Substitutions in a minibinder against Enterococcus precorrin-2 dehydrogenase

The starting design was a 65-residue minibinder that laid two helices against precorrin-2 dehydrogenase from Enterococcus. All structures and changes in binding described here came from computation, not from laboratory measurement.

Target: MYPVLLDISQRKIILIGAGKIATRKVTSLLAGGGRCIQVIAPKATPEIKEFAQAGQLTYLSREYQKGDLAGFDFVFICTDDPSVNLQARKEVGSNQWVNDTTCKEHSTFCSPGVVTTKEFTYTVSSHVQDPRKTKAAKEELQAWLEGKQS

Starting design: NPMLEKILKTLQDMKYALSKSIEYIRYLLDEEDDAYLKSLLVKTVIAKNRVADMIAIVEKMIANQ

Here is the predicted structure of the unmutated complex.
Amino acid sequence: MYPVLLDISQRKIILIGAGKIATRKVTSLLAGGGRCIQVIAPKATPEIKEFAQAGQLTYLSREYQKGDLAGFDFVFICTDDPSVNLQARKEVGSNQWVNDTTCKEHSTFCSPGVVTTKEFTYTVSSHVQDPRKTKAAKEELQAWLEGKQS
Amino acid sequence: NPMLEKILKTLQDMKYALSKSIEYIRYLLDEEDDAYLKSLLVKTVIAKNRVADMIAIVEKMIANQ
Repeated sequence: MYPVLLDISQRKIILIGAGKIATRKVTSLLAGGGRCIQVIAPKATPEIKEFAQAGQLTYLSREYQKGDLAGFDFVFICTDDPSVNLQARKEVGSNQWVNDTTCKEHSTFCSPGVVTTKEFTYTVSSHVQDPRKTKAAKEELQAWLEGKQS
Repeated sequence: NPMLEKILKTLQDMKYALSKSIEYIRYLLDEEDDAYLKSLLVKTVIAKNRVADMIAIVEKMIANQ
């Protein structure tokens, strides 16, 4: 994959699913400057509901429906329902960026681990997209950066 | 206006501090599933975004000087 830094503040982002995985993705998107985020799922975590109540995202409490992806730049597929995931995956357009947590082969982007200093953003991504290896490498990088500041 | 520049600097420092807090809270949540930490994370992210909005206002004021 080609590493980039994106300004997502004016991008339209949709997440299909509102469980633990979706909550981590939404939290990272909001912390990263996402401003136009829609979440669709019958039920959501308390965190997603609190974000919605604070006006940080739009939560639609319902099932995914054909046509829901229209007009979005970024699509996250993160439900525990394989039939919903498959339907959403089929409906992703060629000019939409997709992160499918249930099928890496259909993902057209991924998010790296991030460590921030005042002057720099450091990113870590494993070549095989292994979350455990990425977490370990991120922790080593963070400890190294903190040791240099002593 | 030199006072607007001071306000901008303090808001930028605040945004950075909130970003570090988010990173630390997420680290703790990876180790331990805690309802207070989850609530703190949500509130910290909201606070960061509100500070970003304040920065945008001050930047516009400086540009209109």

The binder's first helix met a target strand, with Tyr16, Lys20 and Glu23 hydrogen bonding to the backbone at target Thr116 and Lys118. Farther along, it reached target Lys135 and Glu139. The second helix set Val42, Val45 and Ile46 around target Phe51, flanked by salt bridges from binder Lys43 to target Glu50 and binder Asp53 to target Arg35.

In round 1, swapping in p.Asn49Gln/p.Ala52Ser left predicted binding about the same. On the second helix, Asn49 had hydrogen bonded to target Leu30, Arg35 and Gln56. The longer glutamine added a bond to the target's Gly34 backbone but now merely rested against Gln56, plausibly an even trade. Binder residue 52 only grazed target Arg35 in either form. The start remained the running best.

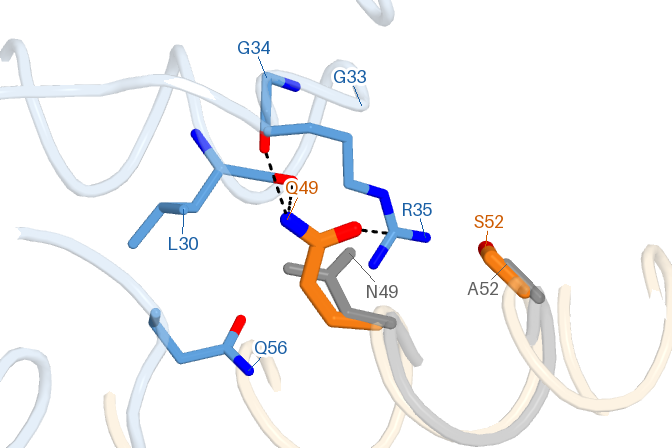
p.Asn49Gln/p.Ala52Ser near target Leu30, Gly34, Arg35 and Gln56, with old side chains gray, new ones orange and target residues blue. The close-ups each come from a single predicted structure, whose polar contacts are dashed; only those that persist from model to model count as bonds in the text.

The round 2 variant, p.Asp30Glu/p.Lys38Arg/p.Val42Thr, was expected to bind far less tightly than the running best. The original residues had lain against target Lys135, Glu47 and the Phe51 patch, respectively. The variant could not be placed reliably, and the old contacts did not explain why such conservative changes cost so much.

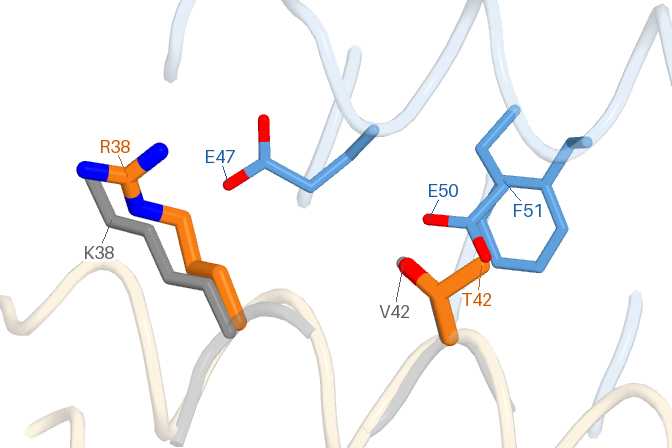
p.Lys38Arg/p.Val42Thr, overlaid on the earlier pose, near target Glu47, Glu50 and Phe51.

Round 3 tried p.Tyr16Asp/p.Tyr27Arg/p.Val42Leu/p.Asp53Trp, and predicted affinity fell sharply, with no dependable binding position. The binder gave up aromatic rings that had touched the target's strand and Glu139, enlarged a side chain beside target Phe51, and lost the acid paired with target Arg35. Any of these could have contributed.

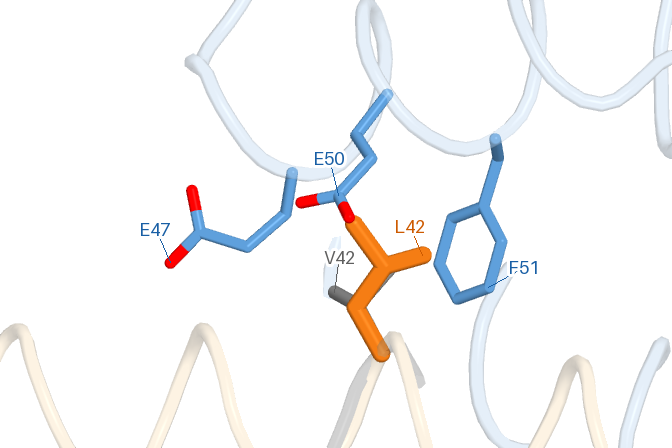
p.Val42Leu, overlaid on the earlier pose, near target Glu47, Glu50 and Phe51.

In round 4, p.Asp13Tyr/p.Tyr27Ile/p.Glu31Tyr probably bound about equally, by the prediction, and was set aside. These first-helix changes removed salt bridges to target Lys118 and Lys135, and Ile27 only brushed target Glu139. However, binder Tyr31 hydrogen bonded to Glu139, which Glu31 would have repelled, and binder Tyr24 bonded to target Glu146. Gains and losses may have cancelled.

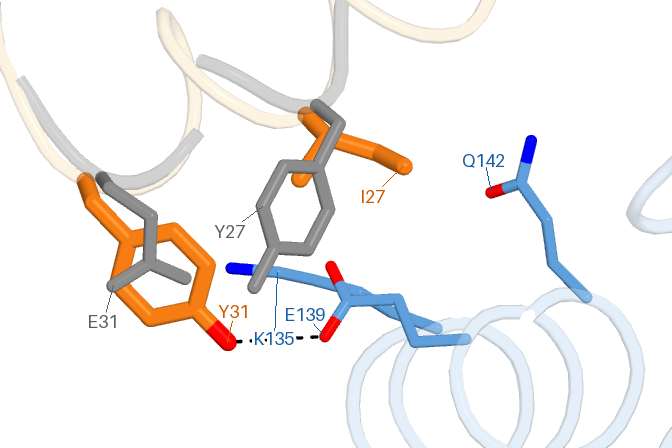
p.Tyr27Ile/p.Glu31Tyr near target Lys135, Glu139 and Gln142.

In round 5, the predicted effect of p.Tyr16Phe/p.Tyr24Arg/p.Arg26Met/p.Glu31Lys on affinity was beneficial, and the variant became the running best. Phe16 stayed against target Thr117 and Lys118 without tyrosine's hydrogen bond, Met26 gave up a bond to target Ser28, and neither Arg24 nor Lys31 held a lasting contact. Removing Glu31 cost the bridge to target Lys135 but also took an acid away from target Glu139. A more positive binder may have suited that acidic stretch, though the contacts alone did not explain the gain.

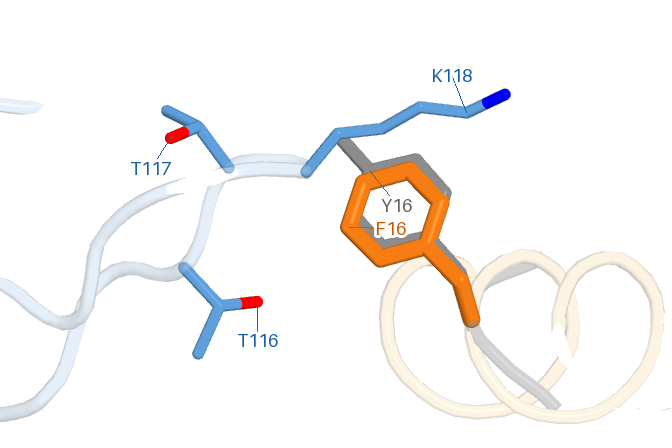
p.Tyr16Phe near target Thr116, Thr117 and Lys118.

In round 6, swapping in p.Tyr27Leu/p.Lys38Arg gave a stronger predicted binder, and both substitutions were carried forward. Leu27 lay against target Glu139 as tyrosine had. On the second helix, Arg38 kept lysine's contact with target Glu47 and added a salt bridge, which its broad guanidinium group is well shaped to make. Elsewhere, binder Arg24 paired with target Glu146, Glu23 settled against target Val115, and Met26 against target Thr27. The pair may have seated both helices better.

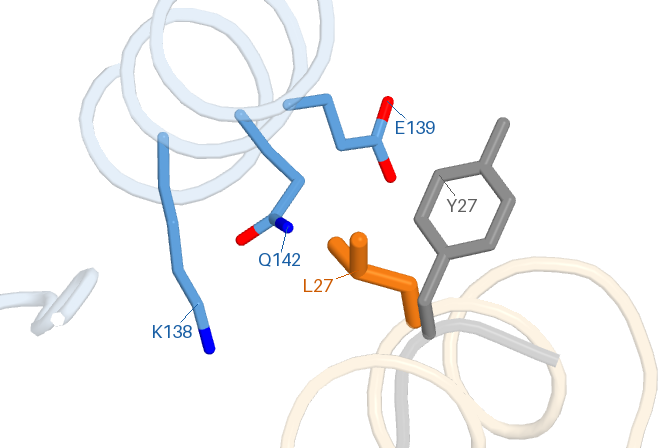
p.Tyr27Leu near target Lys138, Glu139 and Gln142.

The round 7 variant, p.Phe16Thr/p.Val45Thr/p.Lys48Arg/p.Asn49Asp, was expected to bind much less tightly and had no trustworthy pose. It removed the ring from the target's strand and brought a hydroxyl to target Leu30, Ala31 and Phe51. It also altered the binder residues bonded to the backbone at target Ala31 and Leu30. Aspartate, unlike asparagine, cannot normally donate a hydrogen bond to a carbonyl, which was one possible cause.

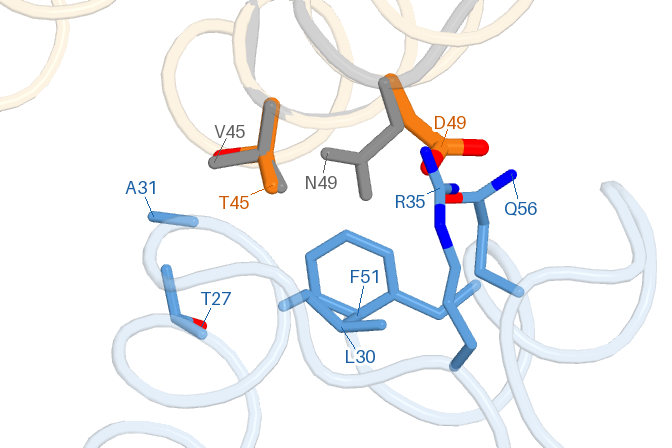
p.Val45Thr/p.Asn49Asp, overlaid on the earlier pose, near target Leu30, Ala31, Phe51 and Gln56.

Round 8 tried p.Asp30Glu/p.Val42Thr, which neither raised nor lowered predicted affinity appreciably and was not kept. The longer Glu30 reached a salt bridge with target Lys138 but remained near the like charge of target Glu139. Thr42 kept valine's contacts with target Glu50 and Phe51 and lost Glu47. With Arg38 already present, all the substitutions of round 2 were now tolerated together, so their effect evidently depended on the rest of the binder.

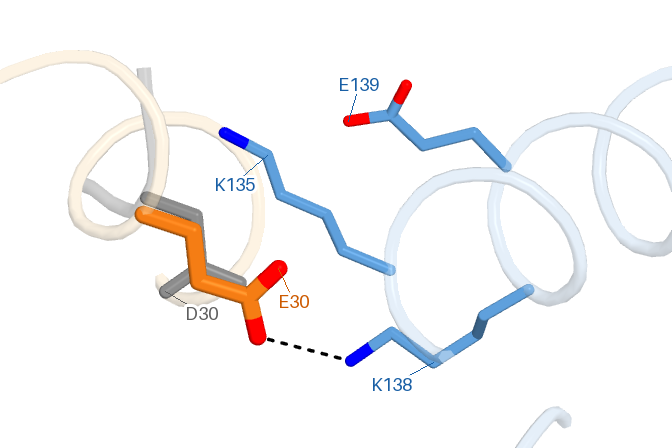
p.Asp30Glu near target Lys135, Lys138 and Glu139.

In round 9, p.Leu28Asp/p.Val42Thr/p.Lys60Arg probably bound better, by the prediction, and became the running best. Thr42 again touched target Glu50 and Phe51 but not Glu47, while binder positions 28 and 60 had no persistent target contact before or after. The contacts offered no explanation for the improvement.

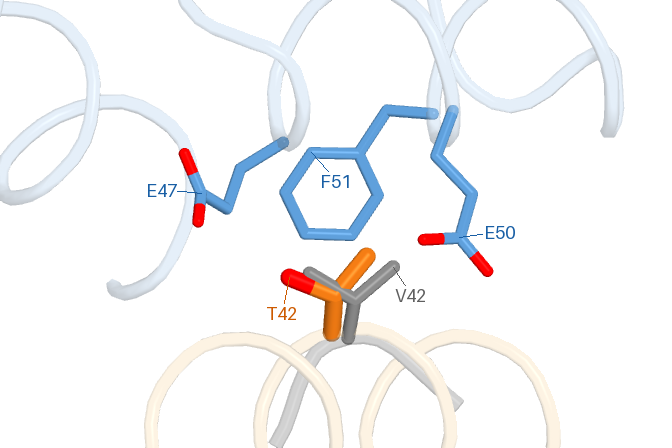
p.Val42Thr near target Glu47, Glu50 and Phe51.

In round 10, the predicted effect of p.Phe16Tyr/p.Lys20Arg/p.Ile22Val/p.Lys43Leu was strongly detrimental. Tyr16 regained its bond to the target's Lys118 backbone, and binder residue 22 still just skimmed target Ala31. But Arg20 lost lysine's bond to the target's Thr116 backbone, Leu43 could not form a salt bridge with target Glu50, and binder Leu27 left target Glu139. These losses may have outweighed the restored bond.

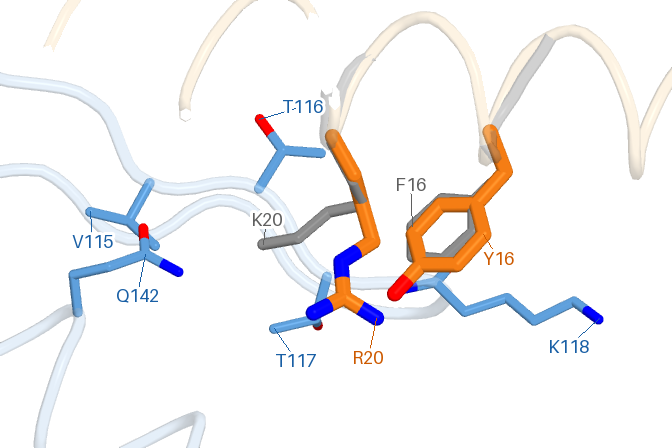
p.Phe16Tyr/p.Lys20Arg near target Thr116, Thr117 and Lys118.

In round 11, swapping in p.Glu23Met/p.Leu27Asn/p.Asp33Trp/p.Asp53Glu left a far weaker predicted binder. Met23 still touched target Val115 but lacked glutamate's hydrogen bonds to target Thr116, and Glu53 lost the bridge to target Arg35. The binder's Lys20 bond and Arg24 bridge also disappeared. Asn27 bonded to target Lys138 and Gln142, and Trp33, in the binder's loop, met the target's own Lys20 and Arg24. The new contacts apparently did not replace the old polar network.

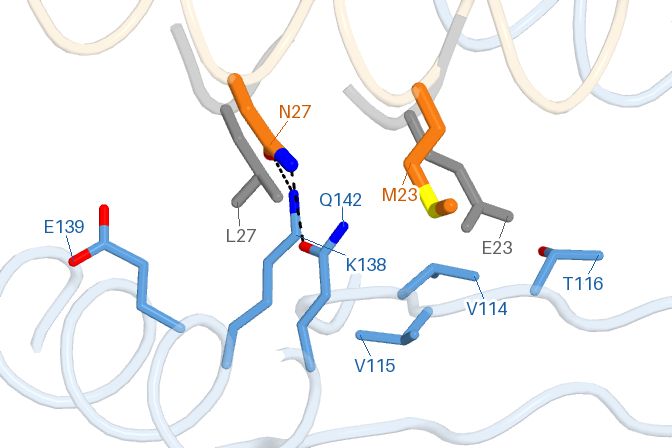
p.Glu23Met/p.Leu27Asn near target Val115, Thr116, Lys138 and Gln142.

The round 12 variant, p.Asp13Leu/p.Ile46Leu, was expected to bind less tightly than the running best. Leu46 covered target Phe51, Ala54 and Gln56 just as isoleucine had, whereas Leu13 lost the salt bridge to target Lys118. That was the visible loss, although round 4 had absorbed it amid other changes, and the altered shape at position 46 could also have mattered.

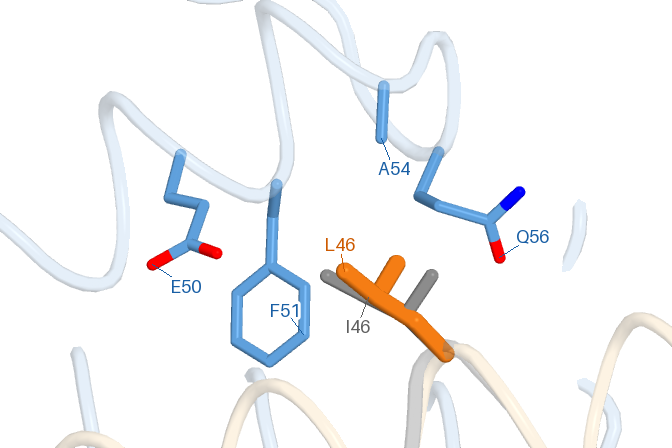
p.Ile46Leu near target Phe51, Ala54 and Gln56.

Round 13 tried p.Phe16Tyr/p.Lys31Ala/p.Asn49His, which lowered predicted affinity greatly and left the binder's position uncertain. Tyrosine at 16 had been accommodated in the start, and Lys31 had hardly touched target Glu139. Suspicion therefore fell on histidine, whose ring might not reproduce asparagine's bonds to target Leu30 and Gln56, but its effect was not isolated.

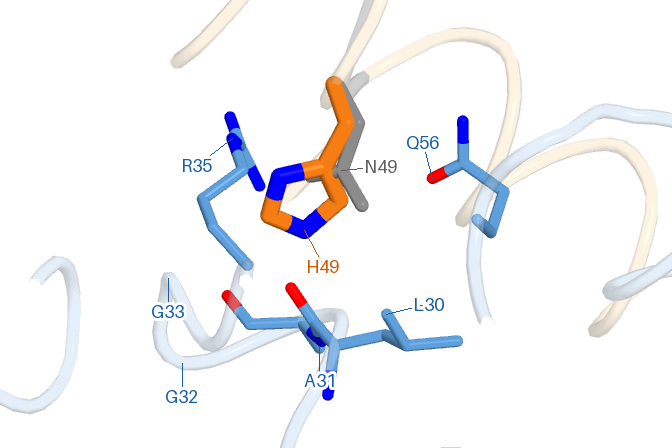
p.Asn49His, overlaid on the earlier pose, near target Leu30, Arg35 and Gln56.

In round 14, p.Lys20Val/p.Met26Glu/p.Ile46Met probably bound far worse, with no reliable predicted placement. Valine's side chain could not supply the bond to the target's Thr116 backbone. Glutamate introduced a charge where methionine had rested on target Thr27, and a flexible chain replaced the branched one against target Phe51. Each was a plausible liability.

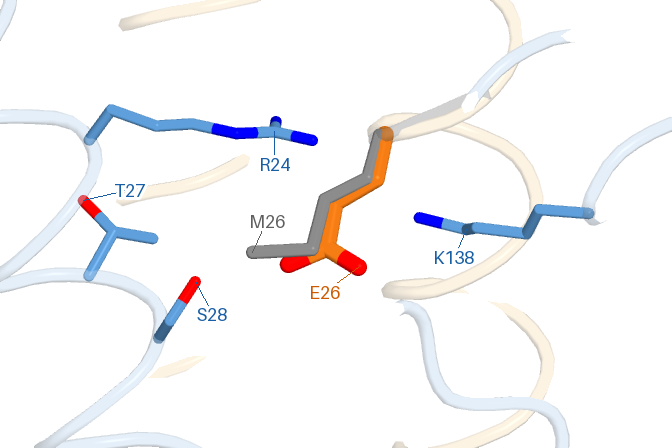
p.Met26Glu, overlaid on the earlier pose, near target Arg24, Thr27 and Ser28.

In round 15, the predicted effect of p.Asp13Pro/p.Ile22Met/p.Arg24Lys was detrimental. Met22 made fuller contact with target Ala31, but the bridges from binder positions 13 and 24 to target Lys118 and Glu146 were lost. Binder Leu27 and Val45 also left target Glu139 and Ala31, respectively. Proline may have distorted the first helix, and lysine may have lacked arginine's reach.

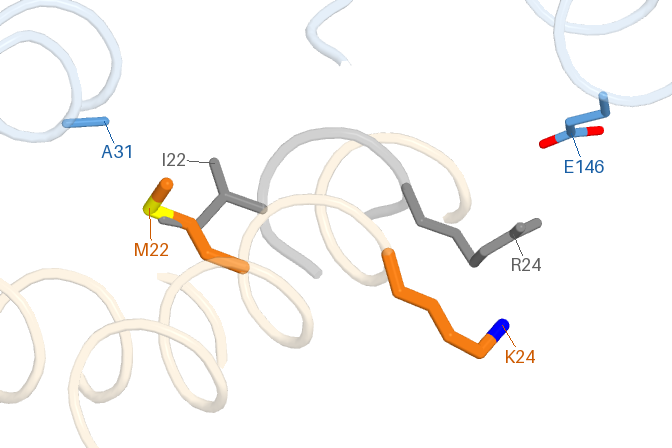
p.Ile22Met/p.Arg24Lys near target Ala31 and Glu146.

In round 16, swapping in p.Arg38Tyr/p.Leu41Phe left a much weaker predicted binder that could not be positioned with confidence. Tyrosine removed the charge paired with target Glu47, and phenylalanine added bulk where leucine had met target Thr27. This end of the second helix may have had little room for rings.

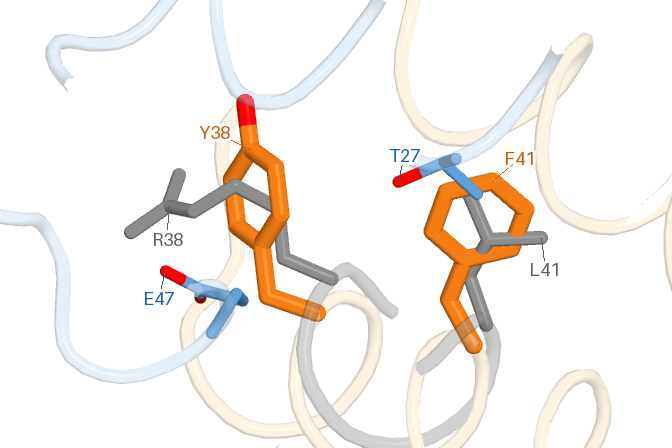
p.Arg38Tyr/p.Leu41Phe near target Thr27 and Glu47.

The round 17 variant, p.Lys20Glu/p.Glu23Asp/p.Arg24Asp/p.Asn49His, was expected to bind far less tightly, and its pose was unresolved. It reversed the binder charges facing the target's Thr116 backbone and Glu146, shortened the acid bonded to Thr116, and again put histidine beside target Leu30 and Gln56. Repulsion and lost hydrogen bonds were both credible causes.

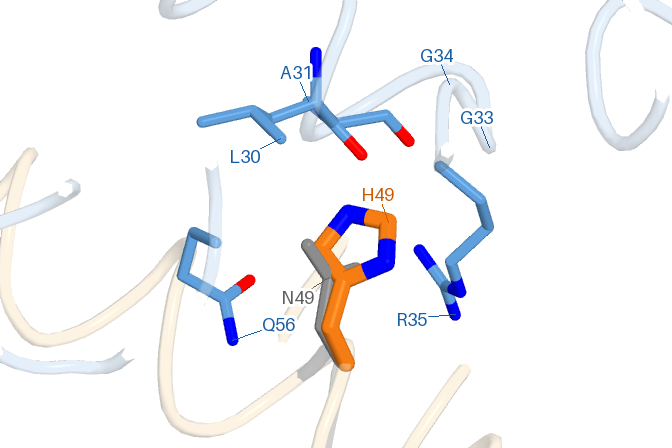
p.Asn49His, overlaid on the earlier pose, near target Leu30, Gly34, Arg35 and Gln56.

Round 18 tried p.Lys43His/p.Val45Phe, and predicted affinity dropped steeply, with no convincing placement. Histidine, shorter and mostly uncharged, was a poor substitute in the salt bridge to target Glu50. Phenylalanine may have overfilled the space valine occupied among target Leu30, Ala31 and Phe51.

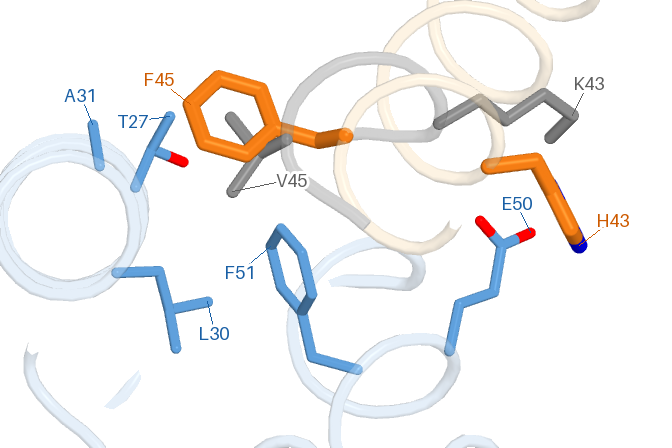
p.Lys43His/p.Val45Phe near target Leu30, Ala31, Glu50 and Phe51.

In round 19, p.Ile22Val/p.Glu23Ala/p.Ile46Ala probably bound far worse, again without a dependable predicted pose. Ile22 had scarcely met target Ala31. The alanines, however, removed the side chain bonded to target Thr116 and most of the one covering target Phe51, Ala54 and Gln56, plausibly loosening both helices at once.

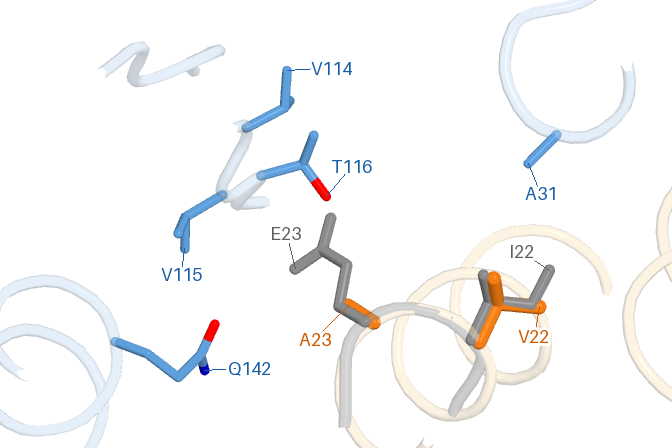
p.Ile22Val/p.Glu23Ala, overlaid on the earlier pose, near target Ala31, Val115 and Thr116.

The best design overall was the round 9 variant, which combined the substitutions of rounds 5, 6 and 9. It was predicted to bind far better than the start, with a confidently modelled interface.

Final design: NPMLEKILKTLQDMKFALSKSIERIMLDLDKEDDAYLRSLLTKTVIAKNRVADMIAIVERMIANQ

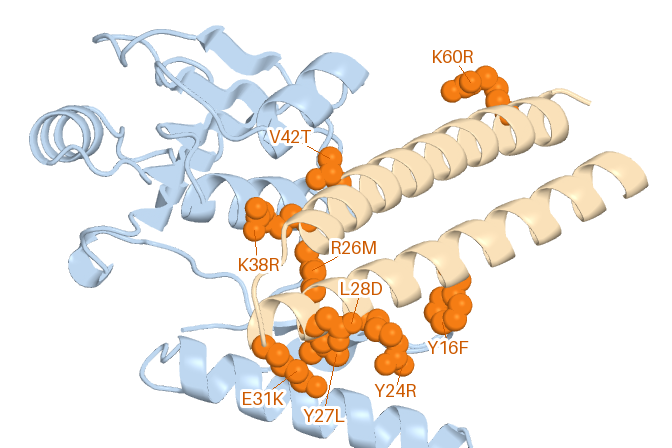
The final complex, with the target pale blue, the binder pale orange and side chains that differ from the start as orange spheres.

The predictions favored compact side chains on the second helix: binder Val45 and Ile46 against target Phe51 and its neighbors, Leu41 against target Thr27, and threonine or valine at 42. Around them, they favored complementary charges, with binder Arg38, Lys43 and Asp53 facing target Glu47, Glu50 and Arg35. Binder position 49 suited an amide, asparagine or glutamine, able to bond to the target's backbone.

On the first helix, they favored an aromatic ring at 16 against target Thr117 and Lys118, with Asp13 pairing with that lysine, and Lys20 and Glu23 hydrogen bonding to target Thr116. Along the target's acidic helix, the best combination had binder Arg24 facing Glu146, Leu27 against Glu139 and Gln142, and no acid at 31.

Because substitutions always came in groups, these preferences remained inferences. The predictions argued against crowding or hollowing out the patch around target Phe51, placing proline in the first helix, reversing paired charges, and giving up the bonds to target Thr116 for new contacts elsewhere.